Single and paired replacements in a nanobody directed at ferrous iron transport protein A

The target was ferrous iron transport protein A from Eubacteriales, a small protein involved in bacterial iron uptake.

Target sequence: MLKLNECAIGGRYVVDSVQVDEGITRRLEALGVNEGTPVNILNKKGSGSVIIKVRGTRLALGKRLSDGITVREEHGV

Starting nanobody (VHH): QVQLVESGGGSVQAGGSLRLSCAASGTTLSRLSIGWFRQAPGKEREGVAALSWLFRSTYYADSVKGRFTVSLDNAKNTVYLQMNSLKPEDTALYYCAATRGFFEGYFDPEDYDYWGQGTQVTVSA

Here is the predicted structure of the unmutated complex.
């Protein structure tokens, strides 16, 4: 179980938990970011931001969000 | 097709105010990250102010904090930049930009998908 900021660039993961402010959690769920959602790590920035792709949408998530979202490695088929 | 059209630029004396507008078509701004950028001659484009619906918050460059205010009018699908206490160093071409990506206090032009053509602001000493 990894935090988003611990993931490798180019890696594929699955969201395990979203533990952030309730209002932000609801808006992330509206974007499809919730438990079980596949995510790709596109880039990481020195500020602690992580750029991901989820359901075709690019998101740049700051340190607060990347610390509060945990993922697991995606199982291949 | 998304279009962003800026307006409200012009010439003003130092200490004056201007309000820039950015009207959008082909998308709904309230579901995007919206930013104002500016570029002075011979300088790189820099972020000025941004809105994020994800974070329900606004962000400002240190050089404009307390002087500029960004806001969104959902009914008109228009974002505004209220610029007060203008200084000659605020002289630049101002751009409205939007993206489906979401950012926390971040002004990287490469992260914005849609751009207006810009509106000129000139502040005389």
């Amino acid at each position: 179980m990894l935090k988003l900021n611990e993931c490798a660039i180019g890696g594929r993961y699955v969201v395990d938990s979203v533990q952030v402010d309730e209002g932000i959690t609801r808006r992330l769920e509206a974007l499809g970011v919730n438990e079980g959602t596949p995510v790709n790590i596109l880039n990481k920035k020195g500020s602690g931001s992580v750029i991901i792709k989820v359901r075709g949408t690019r998101l740049a998530l700051g340190k607060r969000l990347s610390d509060g979202i945990t993922v697991r490695e995606e199982h291949g088929v | 097709q998304v279009q962003l059209v800026e307006s409200g630029g012009g010439s003003v004396q130092a200490g004056g105010s201007l309000r820039l507008s950015c009207a959008a078509s082909g998308t709904t701004l309230s579901r995007l990250s919206i930013g104002w950028f500016r570029q002075a001659p011979g300088k790189e484009r820099e972020g000025v102010a941004a809105l994020s619906w994800l974070f329900r918050s606004t962000y400002y460059a240190d050089s404009v904090k307390g002087r500029f205010t960004v806001s969104l009018d959902n009914a008109k699908n228009t974002v505004y930049l209220q610029m007060n206490s203008l200084k000659p160093e605020d002289t630049a071409l101002y751009y409205c930009a939007a993206t489906r990506g979401f950012f926390e206090g971040y002004f990287d032009p490469e992260d914005y998908d849609y751009w207006g053509q810009g509106t000129q602001v000139t502040v005389s000493a």

The target site comprised a helical stretch from Ile24 to Leu31, strands bearing Lys45, Ser49 and Thr57 to Leu61, and Gly62, which led into helical Lys63 to Leu65. Numbering was sequential along each chain and followed no antibody scheme. All structures, and all effects on binding, were computed rather than measured. Each design was built on and compared with the best so far, termed the template, and every replacement was in the nanobody.

1. W53N in CDR2, combined with Y112Q in CDR3, was predicted to be deleterious. Trp53 had rested against target Arg27 and Leu31, whereas Tyr112 had made no stable contact. The new design could not be placed reliably on the target. Loss of the large indole ring was a plausible cause, but the two replacements were not separated.

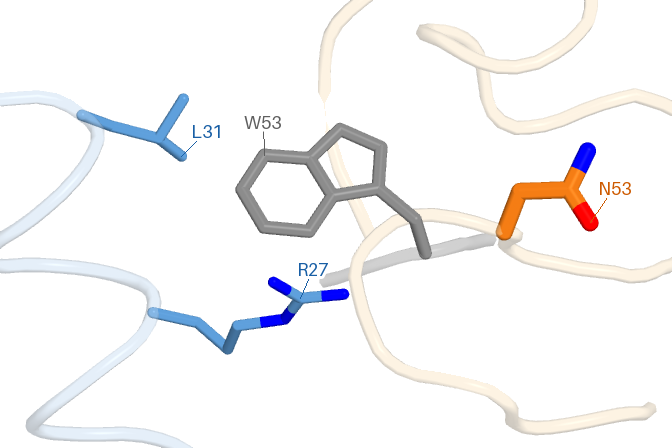
W53N near target Arg27 and Leu31, with the old side chain in gray, the new one in orange and target residues in blue. Each close-up shows one of several predicted models, with close polar atoms joined by dashes; the text counts only contacts that most of the models share.

2. R56Q in CDR2 made the nanobody much more likely to bind, by the model. Arg56 had lain against target Arg27, bringing two positive charges together. Neutral glutamine kept the packing and presumably relieved the repulsion. Nanobody Leu54 also gained contacts with target Ile24 and Leu65, and nanobody Arg100 with target Thr57. This design became the template.

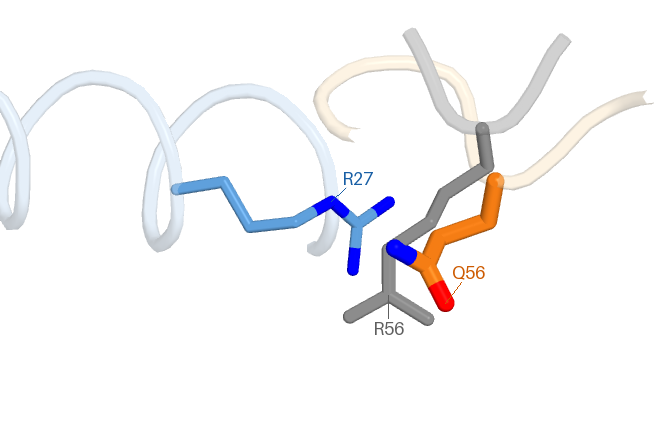
R56Q beside target Arg27.

3. D113W in CDR3 was predicted to be beneficial. Asp113 had formed a salt bridge with target Arg58, while tryptophan packed against Arg58 and neighboring Leu59. Nanobody Arg100 now hydrogen-bonded to target Thr57 and the Arg58 backbone. The broad aromatic surface and these bonds apparently outweighed the lost ion pair, and Trp113 was carried forward.

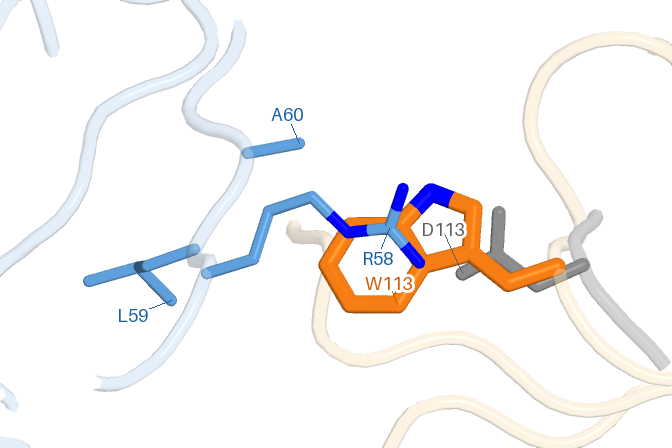
D113W with target Arg58, Leu59 and Ala60.

4. With E104D in CDR3, the design was less likely to bind, by the model. Glu104 had lain along target Gly62 to Arg64, hydrogen-bonding to the backbone of Lys63 and Arg64. The shorter aspartate exchanged those bonds for a salt bridge with Arg64. Nanobody Arg100 also lost its bond to target Thr57, and nanobody Phe102 its contact with target Leu59, suggesting a less favorable seating of the loop.

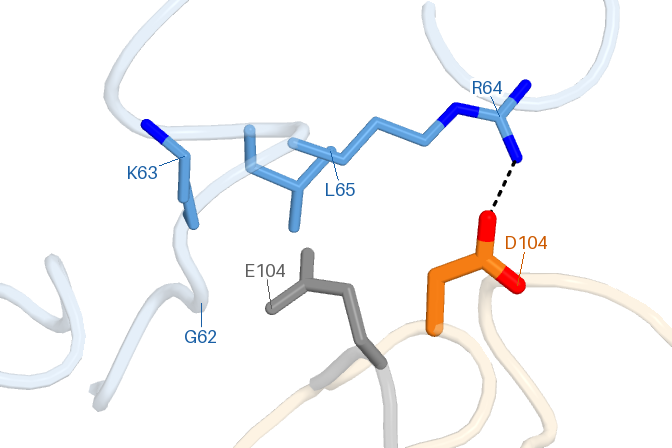
E104D near target Gly62, Lys63, Arg64 and Leu65.

5. Pairing E104D with G105N in CDR3 was predicted to be beneficial. Here Asp104 retained the hydrogen bonds to the backbone of target Lys63 and Arg64 and packed against both. Neither Gly105 nor Asn105 touched the target consistently. Since only Asn105 distinguished this design from design 4, it probably acted indirectly, perhaps by restricting a loop that glycine had left flexible. Both replacements entered the template.

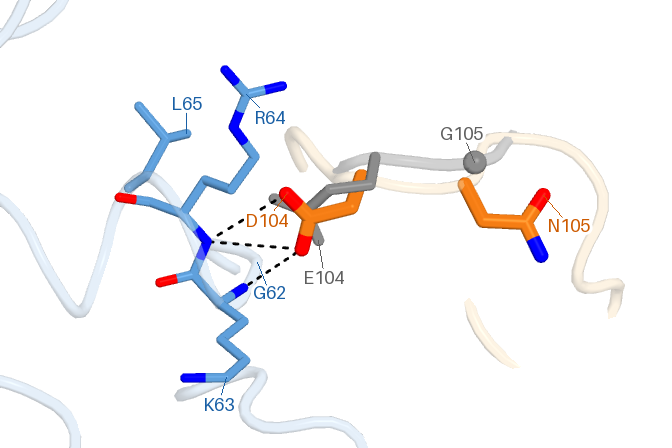
E104D and G105N with target Gly62 to Leu65.

6. L54A in CDR2 was predicted to be strongly deleterious. Leu54 had nestled among target Ile24, Arg27, Leu28 and Leu65, with a backbone hydrogen bond to Arg27. Alanine only grazed Ile24 and Arg27, its methyl group seemingly too small for this largely nonpolar patch. Nanobody Arg100 also lost its bonds to target Leu31, Thr57 and Arg58.

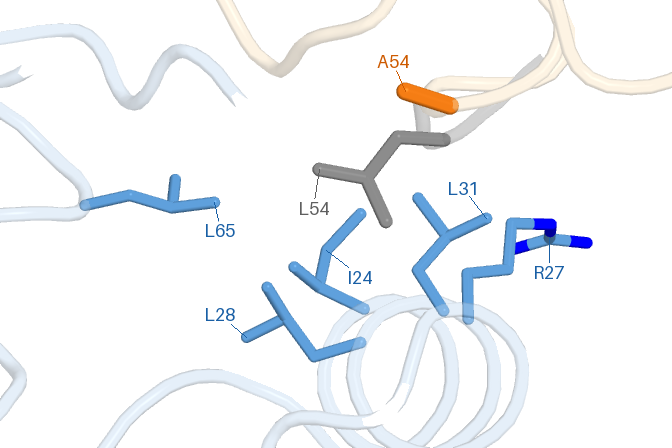
L54A among target Ile24, Arg27, Leu28, Leu31 and Leu65.

7. A design carrying F102D and D104G, both in CDR3, was less likely to bind, by the model. Asp102 kept the main-chain hydrogen bonds to target Ala60 and Gly62, but lacked the phenyl ring's packing against Leu31 and Leu59. Gly104 gave up the contacts with target Lys63 and Arg64. Either loss could have contributed.

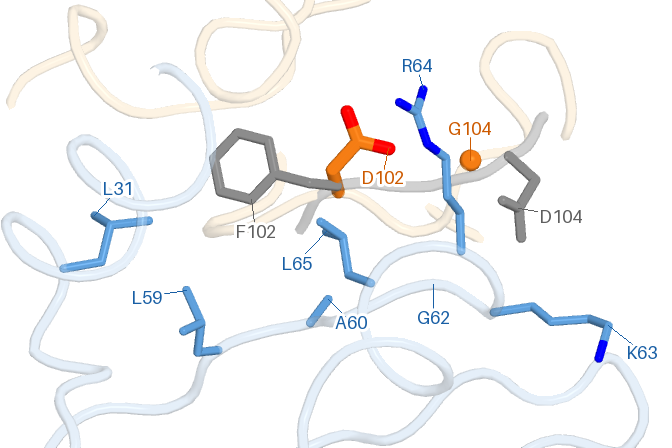
F102D and D104G with target Leu31, Leu59, Ala60 and Gly62 to Leu65.

8. G101I in CDR3 left the nanobody far less likely to bind, by the model. Gly101 had only brushed target Ala60, and isoleucine packed against it. However, adjacent nanobody Arg100 lost its hydrogen bonds to target Thr57 and the backbone of Leu31 and Arg58. A bulky, branched side chain may have distorted a segment that needed glycine's small size or backbone freedom.

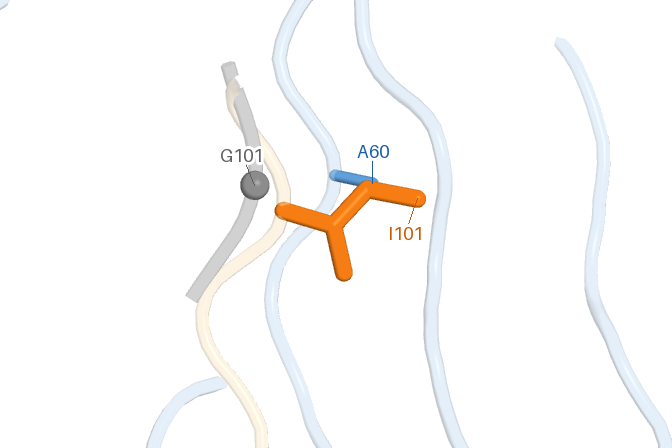
G101I beside target Ala60.

9. R100Y in CDR3 was predicted to be deleterious. Tyrosine preserved the main-chain bond to target Ala60 and packed on Leu59, but did not reproduce the arginine's bonds to Thr57 and the backbone of Leu31 and Arg58. Nanobody Phe102 also lost contact with target Leu59. An aromatic ring was apparently a poor substitute for a guanidinium group, which can donate several hydrogen bonds at once.

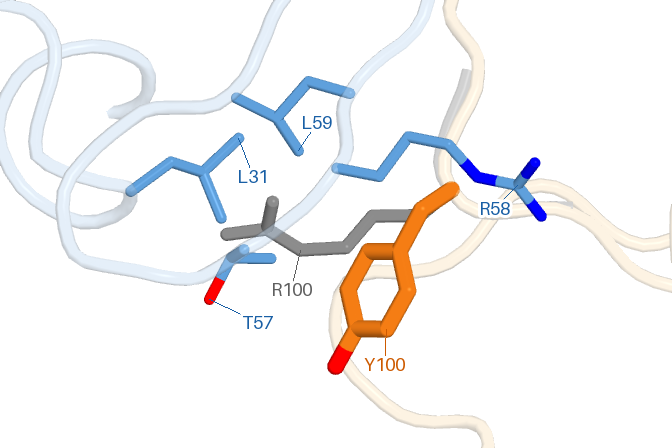
R100Y with target Leu31, Thr57, Arg58 and Leu59.

10. The CDR3 reversion D104E was predicted to be neutral. Like aspartate, glutamate bonded to the backbone of target Lys63 and Arg64, although it packed against Gly62 and Arg64 rather than Lys63 and Arg64. Either acid therefore served alongside nanobody Asn105, which pointed to G105N as the source of the gain in design 5. The template retained Asp104.

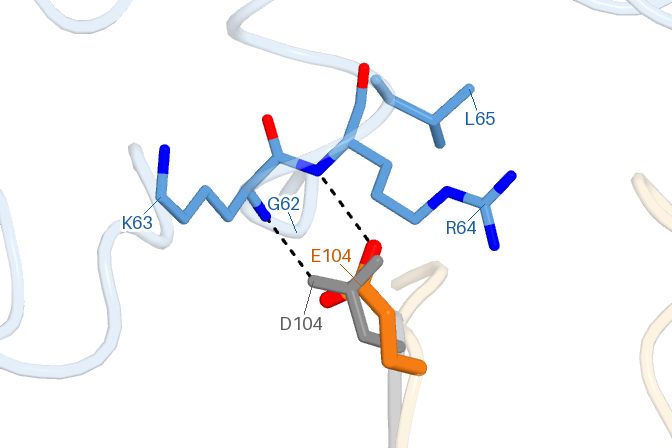
D104E near target Gly62 to Leu65.

11. For F102T in CDR3, the predicted effect was strongly deleterious. The main-chain bonds to target Ala60 and Gly62 survived, but threonine touched Leu65 instead of Leu31 and Leu59. Backbone pairing thus seemed insufficient without a ring covering those two leucines.

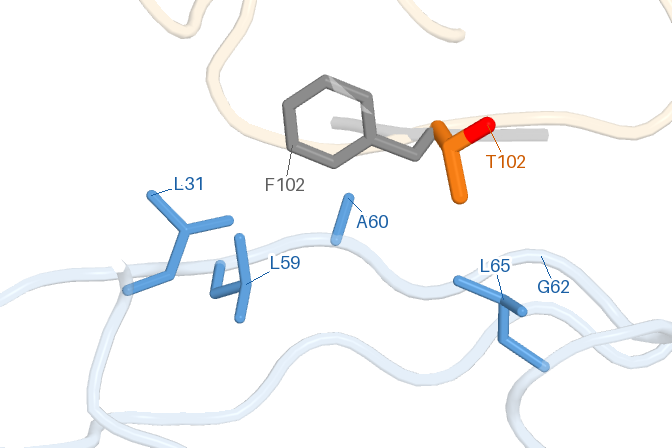
F102T with target Leu31, Leu59, Ala60, Gly62 and Leu65.

12. By the model, L54N in CDR2 made binding much less likely. No dependable binding orientation emerged, so new contacts could not be assigned. Asparagine approaches leucine in size, but its polar amide was probably ill suited to the patch formed by target Ile24, Leu28 and Leu65.

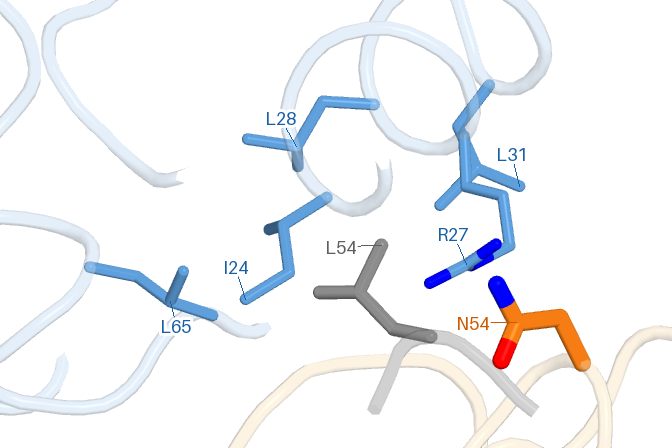
L54N, overlaid on the template's pose, with target Ile24, Arg27, Leu28, Leu31 and Leu65.

13. F103L in CDR3 was predicted to be deleterious. Phe103 had packed against target Ala60, whereas leucine made only marginal contact with Gly62. Nanobody Arg100 again lost its bonds to target Leu31, Thr57 and Arg58, suggesting that the ring helped hold the loop against the strand.

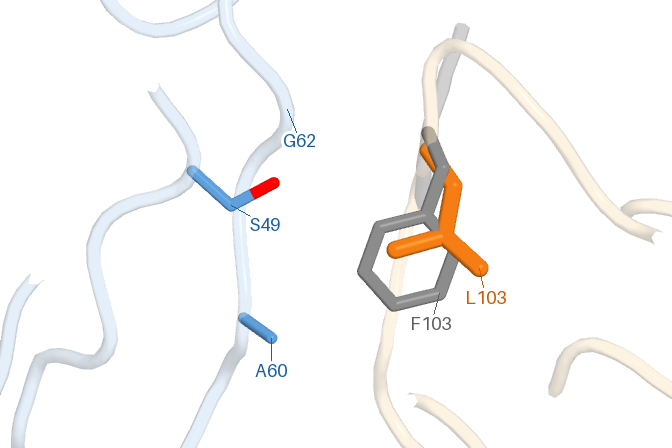
F103L near target Ser49, Ala60 and Gly62.

14. The CDR3 replacement F102L was predicted to be highly deleterious. Phenylalanine had covered target Leu31 and Leu59, and with leucine the complex could not be modelled with confidence. Hydrophobicity alone appeared inadequate here, and the ring's size or flat shape probably mattered.

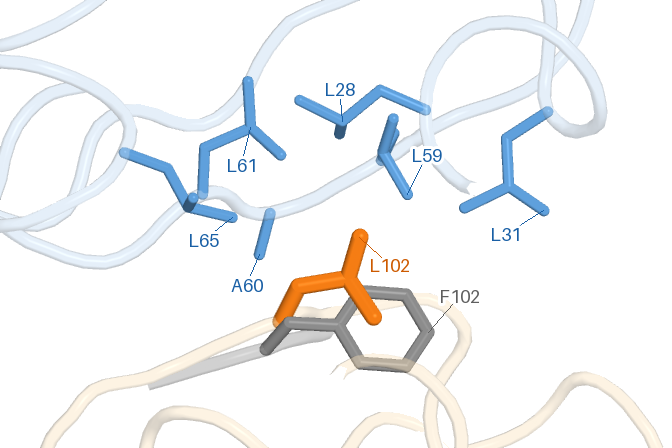
F102L with target Leu28, Leu31, Leu59, Ala60, Leu61 and Leu65.

15. With F102R in CDR3, the nanobody was far less likely to bind, by the model, and its placement was uncertain. Arginine offered length, but would have brought a flexible, charged side chain to the nonpolar surface of target Leu31 and Leu59, near several basic target residues.

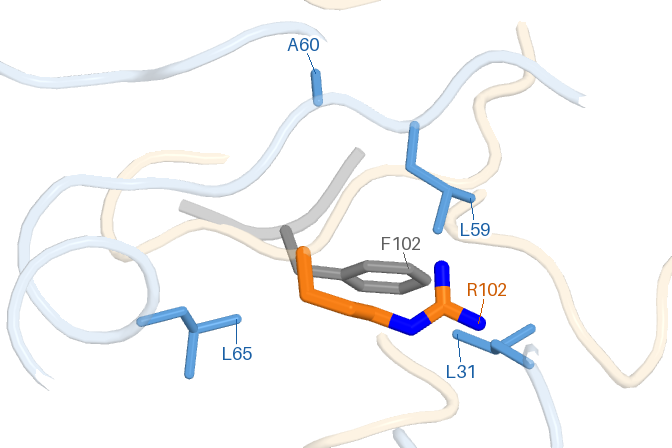
F102R with target Leu31, Leu59, Ala60 and Leu65.

16. L54Y in CDR2 was predicted to be severely deleterious, and no credible complex was obtained. Tyrosine may have been too large and rigid for the space leucine had occupied among target Ile24, Arg27, Leu28 and Leu65. Together with designs 6 and 12, this suggested a need for both matching size and nonpolar character.

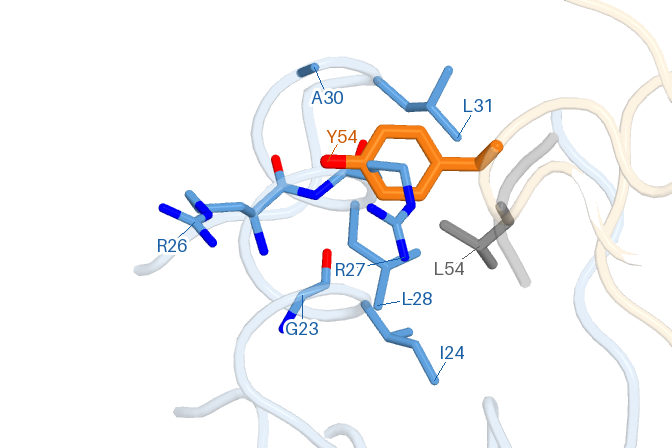
L54Y, overlaid on the template's pose, with target residues including Ile24, Arg27, Leu28 and Leu31.

17. R100S together with F102V, both in CDR3, made binding far less likely, by the model. The position of the nanobody was unresolved. Serine was probably too short for the arginine's bonds to target Leu31, Thr57 and Arg58, and valine too small to cover Leu31 and Leu59, but their separate effects were unknown.

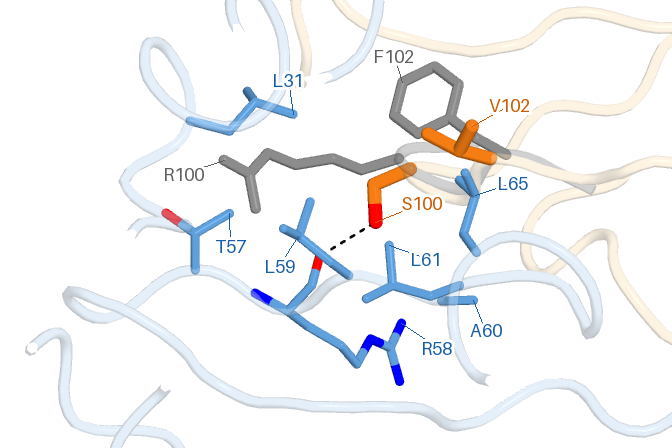
R100S and F102V with target Leu31, Thr57 to Leu61, and Leu65.

Design 5 was the best overall, carrying R56Q, E104D, G105N and D113W. It had a confidently modelled interface and was predicted to be much more likely to bind than the starting nanobody.

Final sequence: QVQLVESGGGSVQAGGSLRLSCAASGTTLSRLSIGWFRQAPGKEREGVAALSWLFQSTYYADSVKGRFTVSLDNAKNTVYLQMNSLKPEDTALYYCAATRGFFDNYFDPEDYWYWGQGTQVTVSA

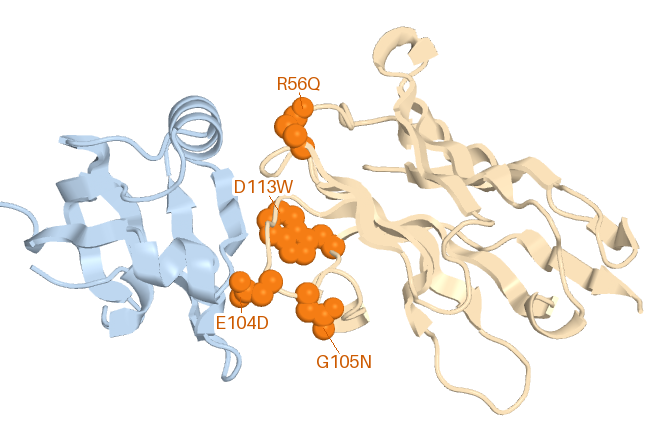
The final complex, with the target in pale blue, the nanobody in pale orange and side chains differing from the start as orange spheres.

In CDR2, the predictions favored a medium-sized nonpolar side chain, Leu54, against the target's helical patch. It was flanked by aromatic Trp53, on target Arg27 and Leu31, and Phe55, on target Ile24 and Leu65. Position 56 fared better with neutral glutamine than with a positive charge beside target Arg27.

In CDR3, they favored main-chain pairing with target Ala60 and Gly62, supported by the hydrogen bonds of Arg100, a glycine at 101 and phenyl rings at 102 and 103. Either acid at 104 could engage the backbone of target Lys63 and Arg64 when followed by Asn105. Tryptophan at 113 was preferred to aspartate against target Arg58, while nanobody Asp111, never varied, kept its salt bridge to target Lys45. The changes to avoid, by the model, were a smaller, polar or bulkier residue at 54, loss of the ring at 102 or 103, added bulk at 101, and loss of the arginine at 100.